# Designing a minibinder against UPF0250 protein RI539_04200

The target is the UPF0250 protein RI539_04200 from Spiribacter sp.

Target sequence: MDQLNAHESGLTFPCDYPVKAMGRDNGELAETVWAIVTRHAPETPAHQLRTNQSSQGRYLSVTVTISAQSRDQLDAIYADLQSHQAVLATL

Starting binder sequence: QEEVKELILFILGEEISDEVLPFIARQIGKLSPEQLEKLKEEIRENFKNNIRVEKVIEAIDRVLEKAQ

Predicted complex (target, then binder):
Amino acid sequence: MDQLNAHESGLTFPCDYPVKAMGRDNGELAETVWAIVTRHAPETPAHQLRTNQSSQGRYLSVTVTISAQSRDQLDAIYADLQSHQAVLATL
Amino acid sequence: QEEVKELILFILGEEISDEVLPFIARQIGKLSPEQLEKLKEEIRENFKNNIRVEKVIEAIDRVLEKAQ
């Protein structure tokens, strides 16, 4: 909800939406984010998982691009991401 | 301290919304004035000036002003 700011208030569903979360690179963050996102978007292909690492390797951003079906779906994904201890921030 | 700077620089390199700015501000608050001055230099060296970079620089300057 509050991660979907004014720029995204005009979304027309379904749409491709890059769900992005960041945390320490503990070797499990990508799997954690994937599990959260695909719980809500189970048809998402595995190749939509992308990662990016910080300059010294301490942090990882994980992007899972989904076909978002509704604002309620996106809000649920972000609430679950934001509640998980491994996720420092959603981007 | 180096971890906090790495985190801020990493976030700035991502495509982000304004919703993450409060998180960035909290991280800025963990740094000393000396570290904040160096962070400003690194931001200017590594990122094009835009609204999001400007807001982060302004947040740094606010913390530096309060430290006087």
């Amino acid at each position: 909800m509050d991660q979907l700011n004014a720029h995204e208030s005009g979304l027309t569903f379904p749409c491709d939406y890059p769900v992005k979360a960041m945390g320490r690179d503990n070797g499990e963050l990508a799997e954690t984010v994937w599990a959260i996102v695909t719980r809500h978007a189970p048809e998402t292909p595995a190749h939509q998982l992308r990662t990016n690492q910080s300059s010294q390797g301490r942090y990882l951003s994980v992007t899972v691009t989904i076909s978002a079906q509704s604002r309620d779906q996106l809000d649920a994904i972000y609430a679950d991401l934001q509640s998980h201890q491994a996720v420092l921030a959603t981007l | 301290q180096e971890e906090v700077k790495e985190l801020i620089l990493f976030i700035l390199g991502e495509e982000i919304s304004d919703e993450v700015l409060p998180f960035i501000a909290r991280q800025i608050g963990k740094l000393s004035p000396e570290q904040l001055e160096k962070l400003k230099e690194e931001i200017r060296e590594n990122f094009k000036n835009n609204i999001r970079v400007e807001k982060v620089i302004e947040a740094i300057d606010r913390v530096l002003e309060k430290a006087q």

All structures and binding effects described here are predicted by computation, and none has been measured.

## The first two helices and their connecting loop

Round 1 makes two replacements in the starting binder, F10H in helix 1 and E19R in helix 2, and predicted affinity increases. F10 lies against the target's M22, N52, Q53, S54, Y59, L60 and S61. The smaller, polar histidine ring gives up Y59 and L60 but hydrogen bonds to S61 and the N52 backbone. Binder E19 only touches target Q3, whereas R19 hydrogen bonds to target Y17 and rests against Y78, T90 and L91. Binder S17 also gains a hydrogen bond to the L91 backbone. Either replacement could be responsible, and both pass into the reference, the best design so far, on which each round builds.

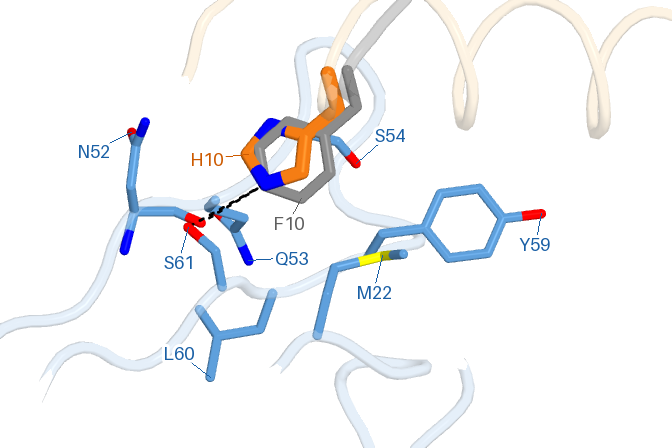
F10H, with the old side chain in gray, the new one in orange, and target residues including M22, N52 and S61 in blue. Here and below, any dashes link polar atoms that lie close in one sampled model; the discussion ignores those that don't recur across predictions.

Round 2 tries E6H in helix 1, and computed binding goes down sharply. In the reference, E6 fits against a target loop, hydrogen bonding to S54 and the backbone of Q56, G57 and R58, and forming a salt bridge with R58. A carboxylate suits such a cluster of hydrogen bond donors, and histidine probably cannot stand in for it. The variant has no reliably modelled binding position, and E6 stays.

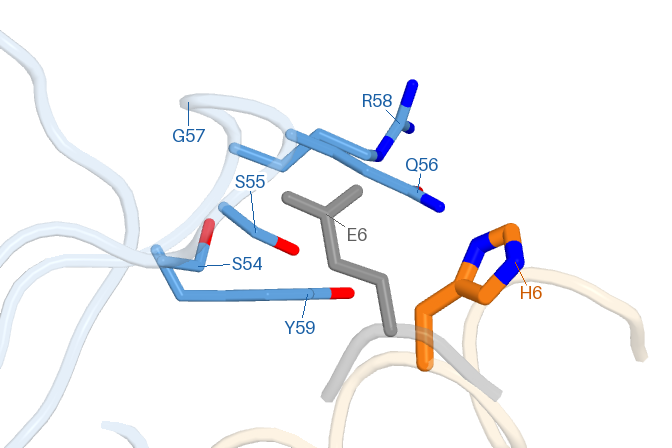
E6H beside target residues S54 through Y59.

In round 3, E3D in helix 1 and V20E in helix 2 are together computed to be strongly unfavorable. Binder E3 forms salt bridges with target R24 and R58, while the shorter aspartate reaches only R24. Position 20 still touches target L91, but now sets a charge against a hydrophobic side chain. Binder H10 also loses its hydrogen bond to target S61. Both replacements are plausible causes, and neither is kept.

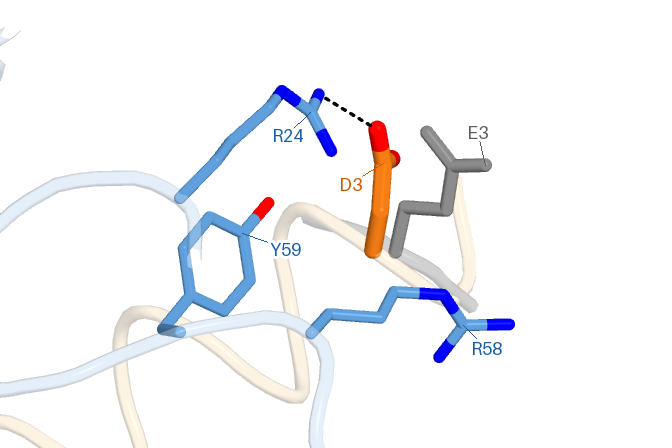
E3D with target R24, R58 and Y59.

Round 4 introduces E6K, and predicted affinity decreases greatly. Lysine brings a positive charge to the position that pairs with target R58, and it cannot accept hydrogen bonds from the loop backbone. That mismatch is a likely explanation, although the modelled complex is too uncertain to show where the lysine goes. The reference is unchanged.

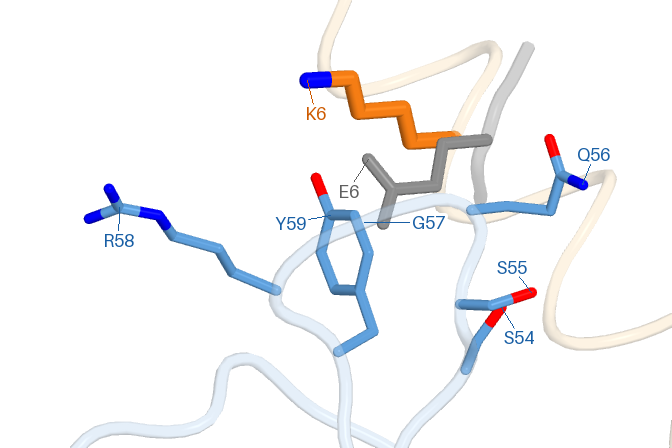
E6K at the target loop containing Q56, G57 and R58.

Round 5 combines E3Y with E14V, in the loop after helix 1, and computed binding goes far down. Binder E14 forms a salt bridge with target K20 and hydrogen bonds to N52 and S61, none of which a valine side chain can do. Tyrosine likewise lacks the charge that E3 offers target R24 and R58. No dependable complex emerges, so the pair is dropped without revealing which loss matters more.

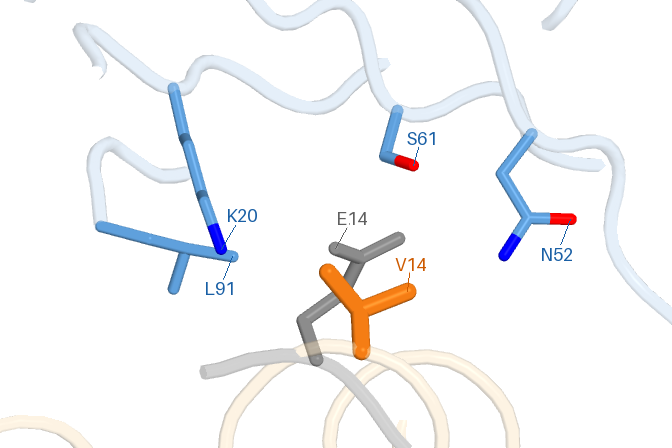
E14V with target K20, N52, S61 and L91.

With R19S in round 6, predicted affinity decreases. Arginine extends to the target's Y17, Y78, T90 and L91, while serine makes no lasting contact, presumably because it is too short. Binder H10 also loses its hold on target S61. The reference keeps R19.

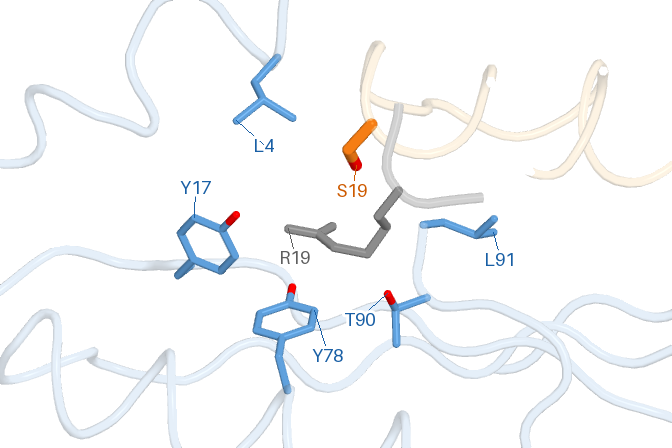
R19S with target L4, Y17, Y78, T90 and L91.

## Around the target's M22 and L4

Round 7 makes L7A in helix 1, and computed binding goes up. Leucine touches target M22 and Y59, whereas alanine touches only Y59, and binder H10, I11 and E14 each shed some packing too. These losses do not explain the gain. Alanine favors helices and might relieve crowding, but that is conjecture. A7 joins the reference.

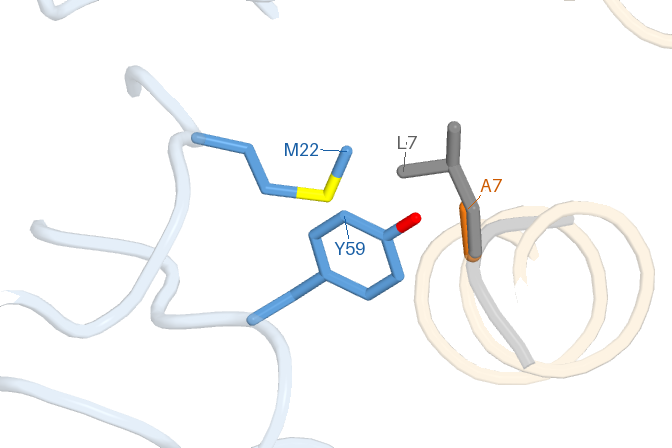
L7A next to target M22 and Y59.

Round 8 pairs R19V with F23Y, both in helix 2, and the result is computed to be highly unfavorable. In the current reference, R19 forms a salt bridge with target E8 and leans on Y78, while binder F23 covers the target's M22, L88 and A89. Valine has neither the charge nor the reach of arginine, and tyrosine brings a hydroxyl to a nonpolar patch. Either could do harm, but the variant cannot be placed on the target with any certainty. Both replacements are discarded.

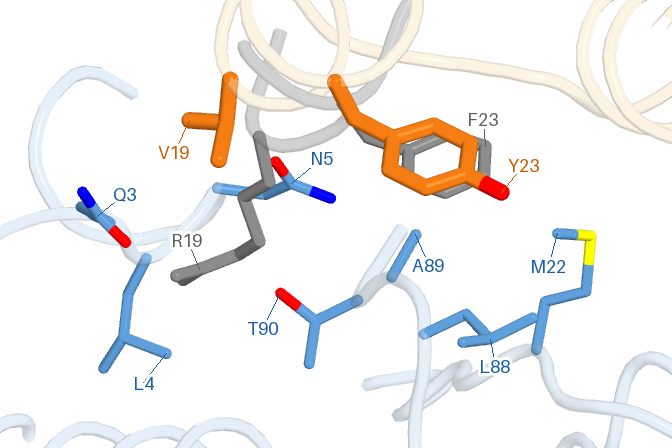
R19V and F23Y with target residues including L4, M22, L88 and A89.

In round 9, the replacement is R52A in helix 4, and predicted affinity increases. Binder R52 has no persistent partner on the target, and alanine only grazes target L4. Elsewhere, binder R19 regains a hydrogen bond to target Y17. With so little contact at the site itself, the benefit may be indirect, perhaps through a small adjustment of the binder or its reduced positive charge. A52 is carried forward.

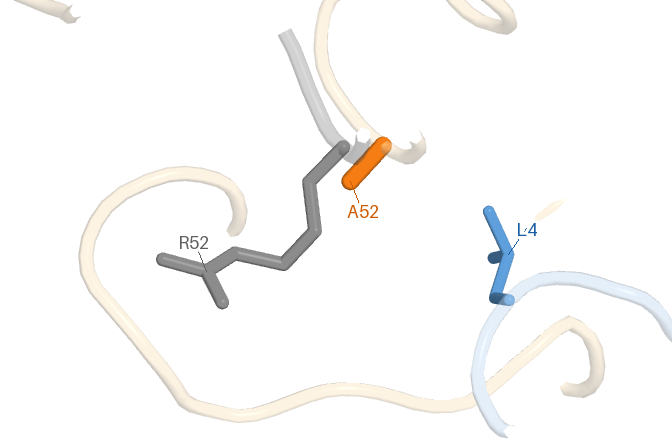
The binder's R52A near target L4.

## The target's strands, the S54 to Y59 turn and L91

Round 10 restores the starting residue with H10F, and computed binding goes down steeply. Phenylalanine touches more of the target, adding Y59 and L60, but cannot make histidine's hydrogen bonds to S61 and the N52 backbone. The binder shifts, and its S17 loses a backbone hydrogen bond with target L91 as the neighboring contacts rearrange. This single replacement shows that histidine matters in the current reference, probably because its polar ring helps set the binder's position. H10 remains.

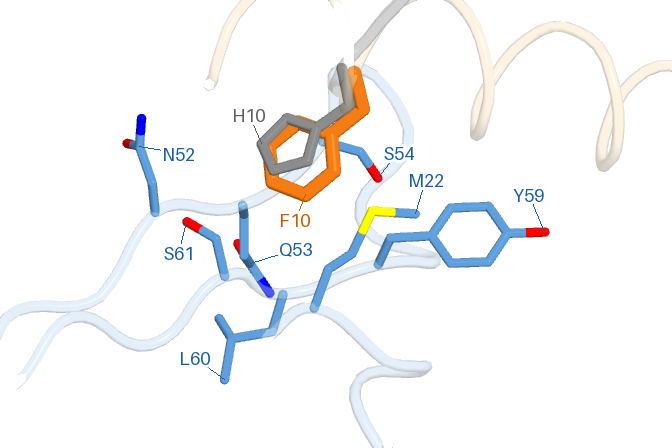
H10F among target M22, N52, Q53, S54, Y59, L60 and S61.

Round 11 tests R19K, which is computed to be unfavorable. Lysine preserves the salt bridge with target E8 and the contacts with Y78 and T90, but the hydrogen bond to target Y17 disappears, and binder I16 comes away from target L91. Positive charge alone seems insufficient, since arginine's broad guanidinium group can serve E8 and Y17 together. R19 is retained.

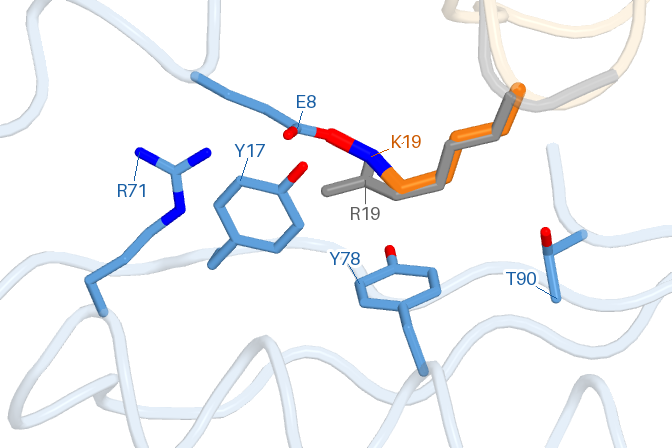
R19K with target E8, Y17, R71, Y78 and T90.

Round 12 brings E6R, and predicted affinity decreases by a wide margin. The prediction yields no trustworthy arrangement of the two proteins. As with lysine, a cation replaces the carboxylate that engages target S54, R58 and the loop backbone, so repulsion and lost hydrogen bonds are likely causes. The reference stands.

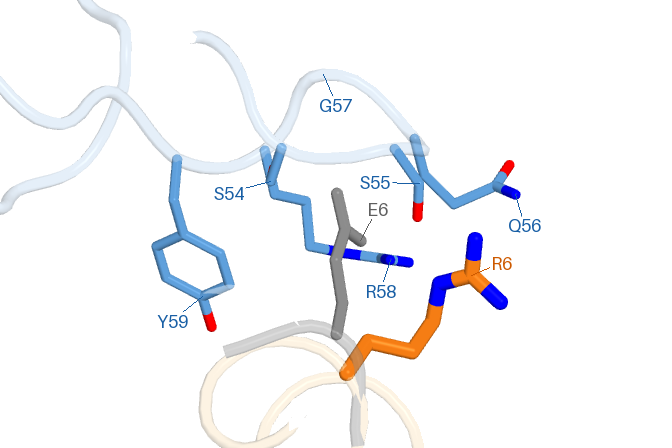
E6R overlaid on the reference's binding position, with target S54 through Y59.

For E6D in round 13, computed binding goes down. Aspartate still hydrogen bonds to target S54 and the loop backbone, and adds S55, while binder E2 picks up a hydrogen bond to target Q56. However, the salt bridge with target R58 and the bond to the G57 backbone are lost. The penalty is smaller than with histidine, lysine or arginine, suggesting that the loop needs a negative charge first and glutamate's length second. E6 is kept.

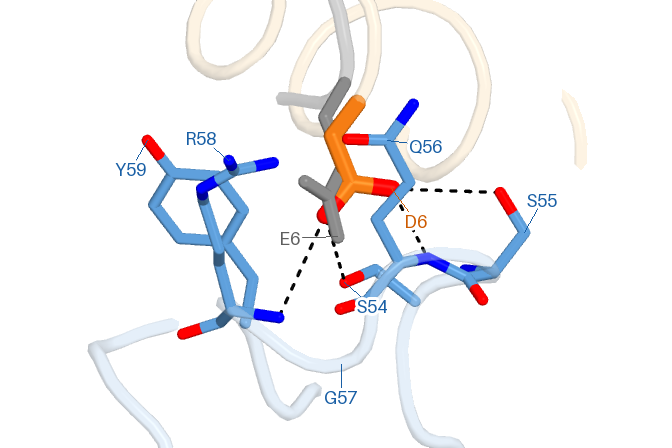
E6D with target S54, S55, Q56, G57, R58 and Y59.

Round 14 places S17P in the binder's connecting loop, a replacement computed to be very unfavorable. Serine hydrogen bonds to the backbone of target L91 through both its own backbone and its side chain. Proline has neither an amide hydrogen nor a hydroxyl, and it restricts the loop's shape. Those differences may be why no convincing complex is found. S17 stays in the reference.

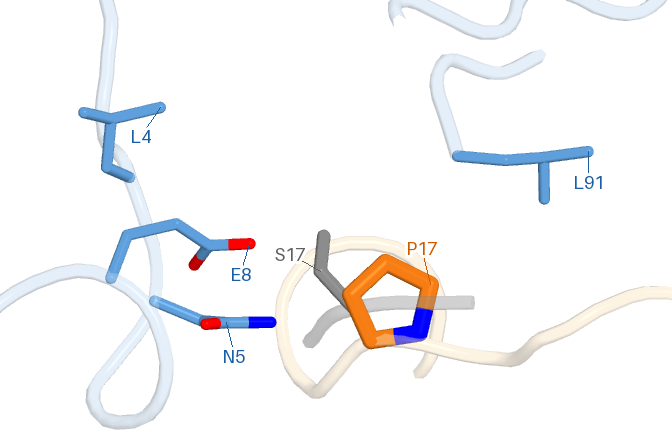
S17P with target L4, N5, E8 and L91.

Round 15 applies E3P and H10F together, and predicted affinity decreases sharply. P3 keeps a backbone hydrogen bond to target Y59 and still touches R58, but the salt bridges with R24 and R58 are gone. F10 again trades hydrogen bonds for broader packing, and the binder moves, breaking the backbone pairing of its S17 with target L91. Because H10F alone carries a large penalty, the cost of proline cannot be read from this round. Neither is adopted.

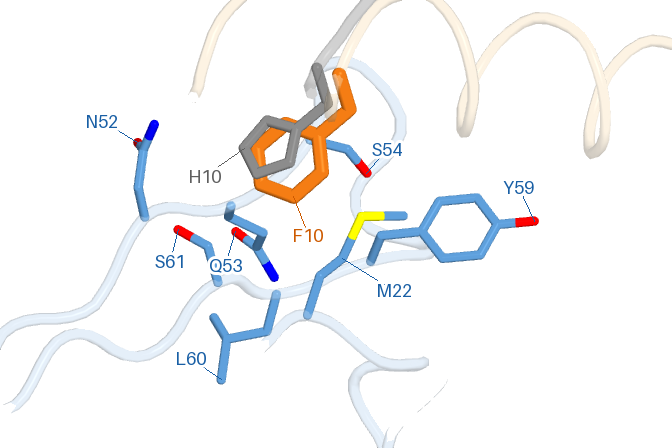
H10F with target residues including M22, N52, Y59 and S61.

In round 16, F23L in helix 2 accompanies A52E in helix 4, and computed binding goes down a long way. Leucine may cover the target's M22, L88 and A89 less well than the flat phenyl ring, while glutamate adds a charge where alanine skims target L4. The variant's placement is too doubtful to support either explanation over the other. The reference retains F23 and A52.

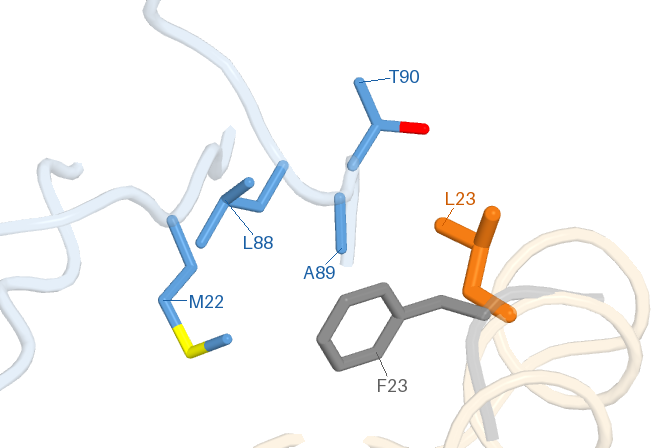
F23L superimposed on the reference's binding position, with target M22, L88, A89 and T90.

Round 17 tries H10R, and predicted affinity decreases greatly. Histidine fits compactly against target M22 and N52 through S54 while hydrogen bonding to S61. Arginine can also donate hydrogen bonds, but its length and charge probably suit this space poorly. No credible bound structure is available to check that, and the replacement is set aside.

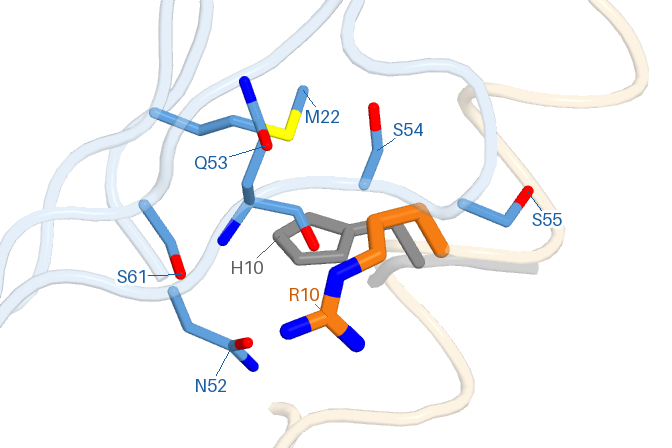
H10R overlaid on the reference's binding position, with target M22, N52 through S55, and S61.

Round 18 alters the connecting loop with E14P and I16S, and the combination is computed to be strongly unfavorable. Neither new residue holds a contact with the target. This removes E14's links to target K20, N52 and S61, along with the packing of both positions against L91. The unchanged binder S17 also loses its hydrogen bonds to L91, which suggests that the disturbance spreads along the loop. The individual effects cannot be separated, and the reference loop is preserved.

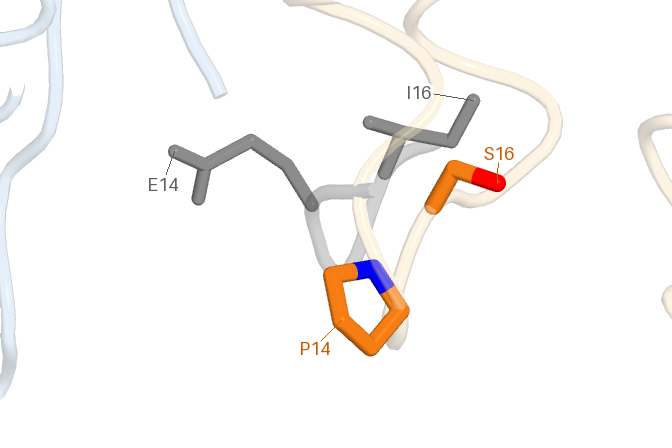
E14P and I16S, with the earlier binder superimposed on the new binding position and no target residue near enough to draw.

Round 19 makes H10Q, and computed binding goes down. Glutamine reproduces the hydrogen bonds to target S61 and the N52 backbone and still touches M22 and S54, but it loses the ring's packing against N52 and Q53. It costs less than phenylalanine or arginine, consistent with a site that prefers both well-placed hydrogen bonds and a compact ring. The reference keeps H10.

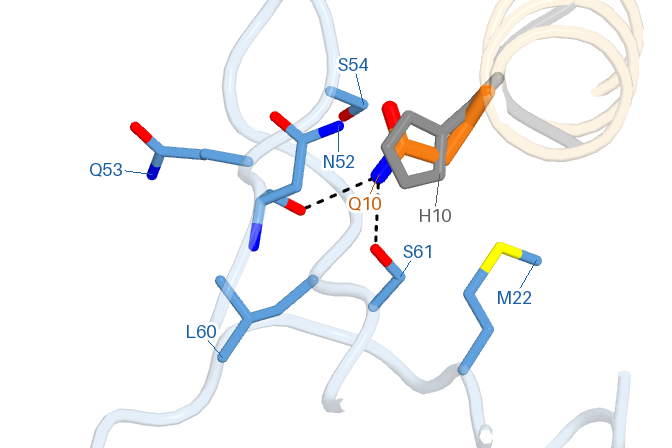
H10Q with target M22, N52, Q53, S54, L60 and S61.

## The whole interface

The best design overall is the reference established in round 9. It carries L7A, F10H, E19R and R52A, and its predicted affinity is far higher than that of the starting binder, with a confidently modelled interface.

Final binder sequence: QEEVKEAILHILGEEISDRVLPFIARQIGKLSPEQLEKLKEEIRENFKNNIAVEKVIEAIDRVLEKAQ

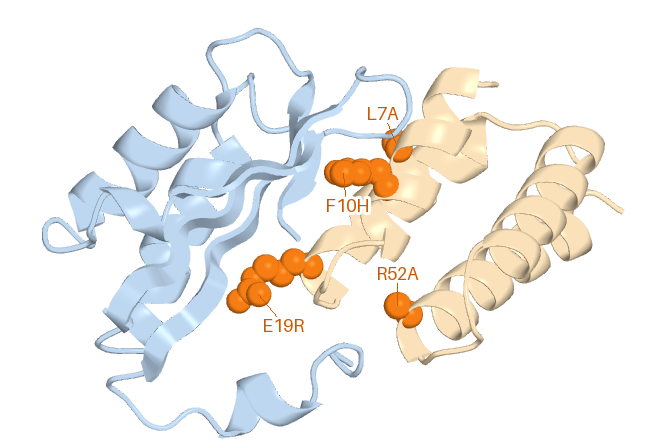
The final complex, with the target in pale blue, the binder in pale orange and the side chains that differ from the start as orange spheres.

The predictions favor a binder that presents glutamates along helix 1 and the loop after it. The clearest case is E6, whose charge and length suit the target's turn from S54 to R58. Binder E3 meets target R24 and R58, and binder E14 meets target K20, N52 and S61, although both are tested only in paired replacements. Between them, position 10 does best with histidine, which combines ring packing with hydrogen bonds. Binder position 19 favors arginine, long enough to join target E8 and Y17 while lying against Y78 and T90.

Nonpolar contacts accompany these polar ones. Binder I11 and F23 meet target M22, with F23 extending to L88 and A89, and binder I16 and V20 touch target L91 while S17 holds its backbone. Alanine is preferred to the larger starting residues at binder positions 7 and 52, for reasons the contacts leave open.

The predictions argue against a positive charge at position 6, proline at position 17, phenylalanine or arginine at position 10, and a short side chain at position 19. Even the close substitutes E6D, H10Q and R19K lower computed binding, so this target appears to want each polar group delivered with a particular reach and shape.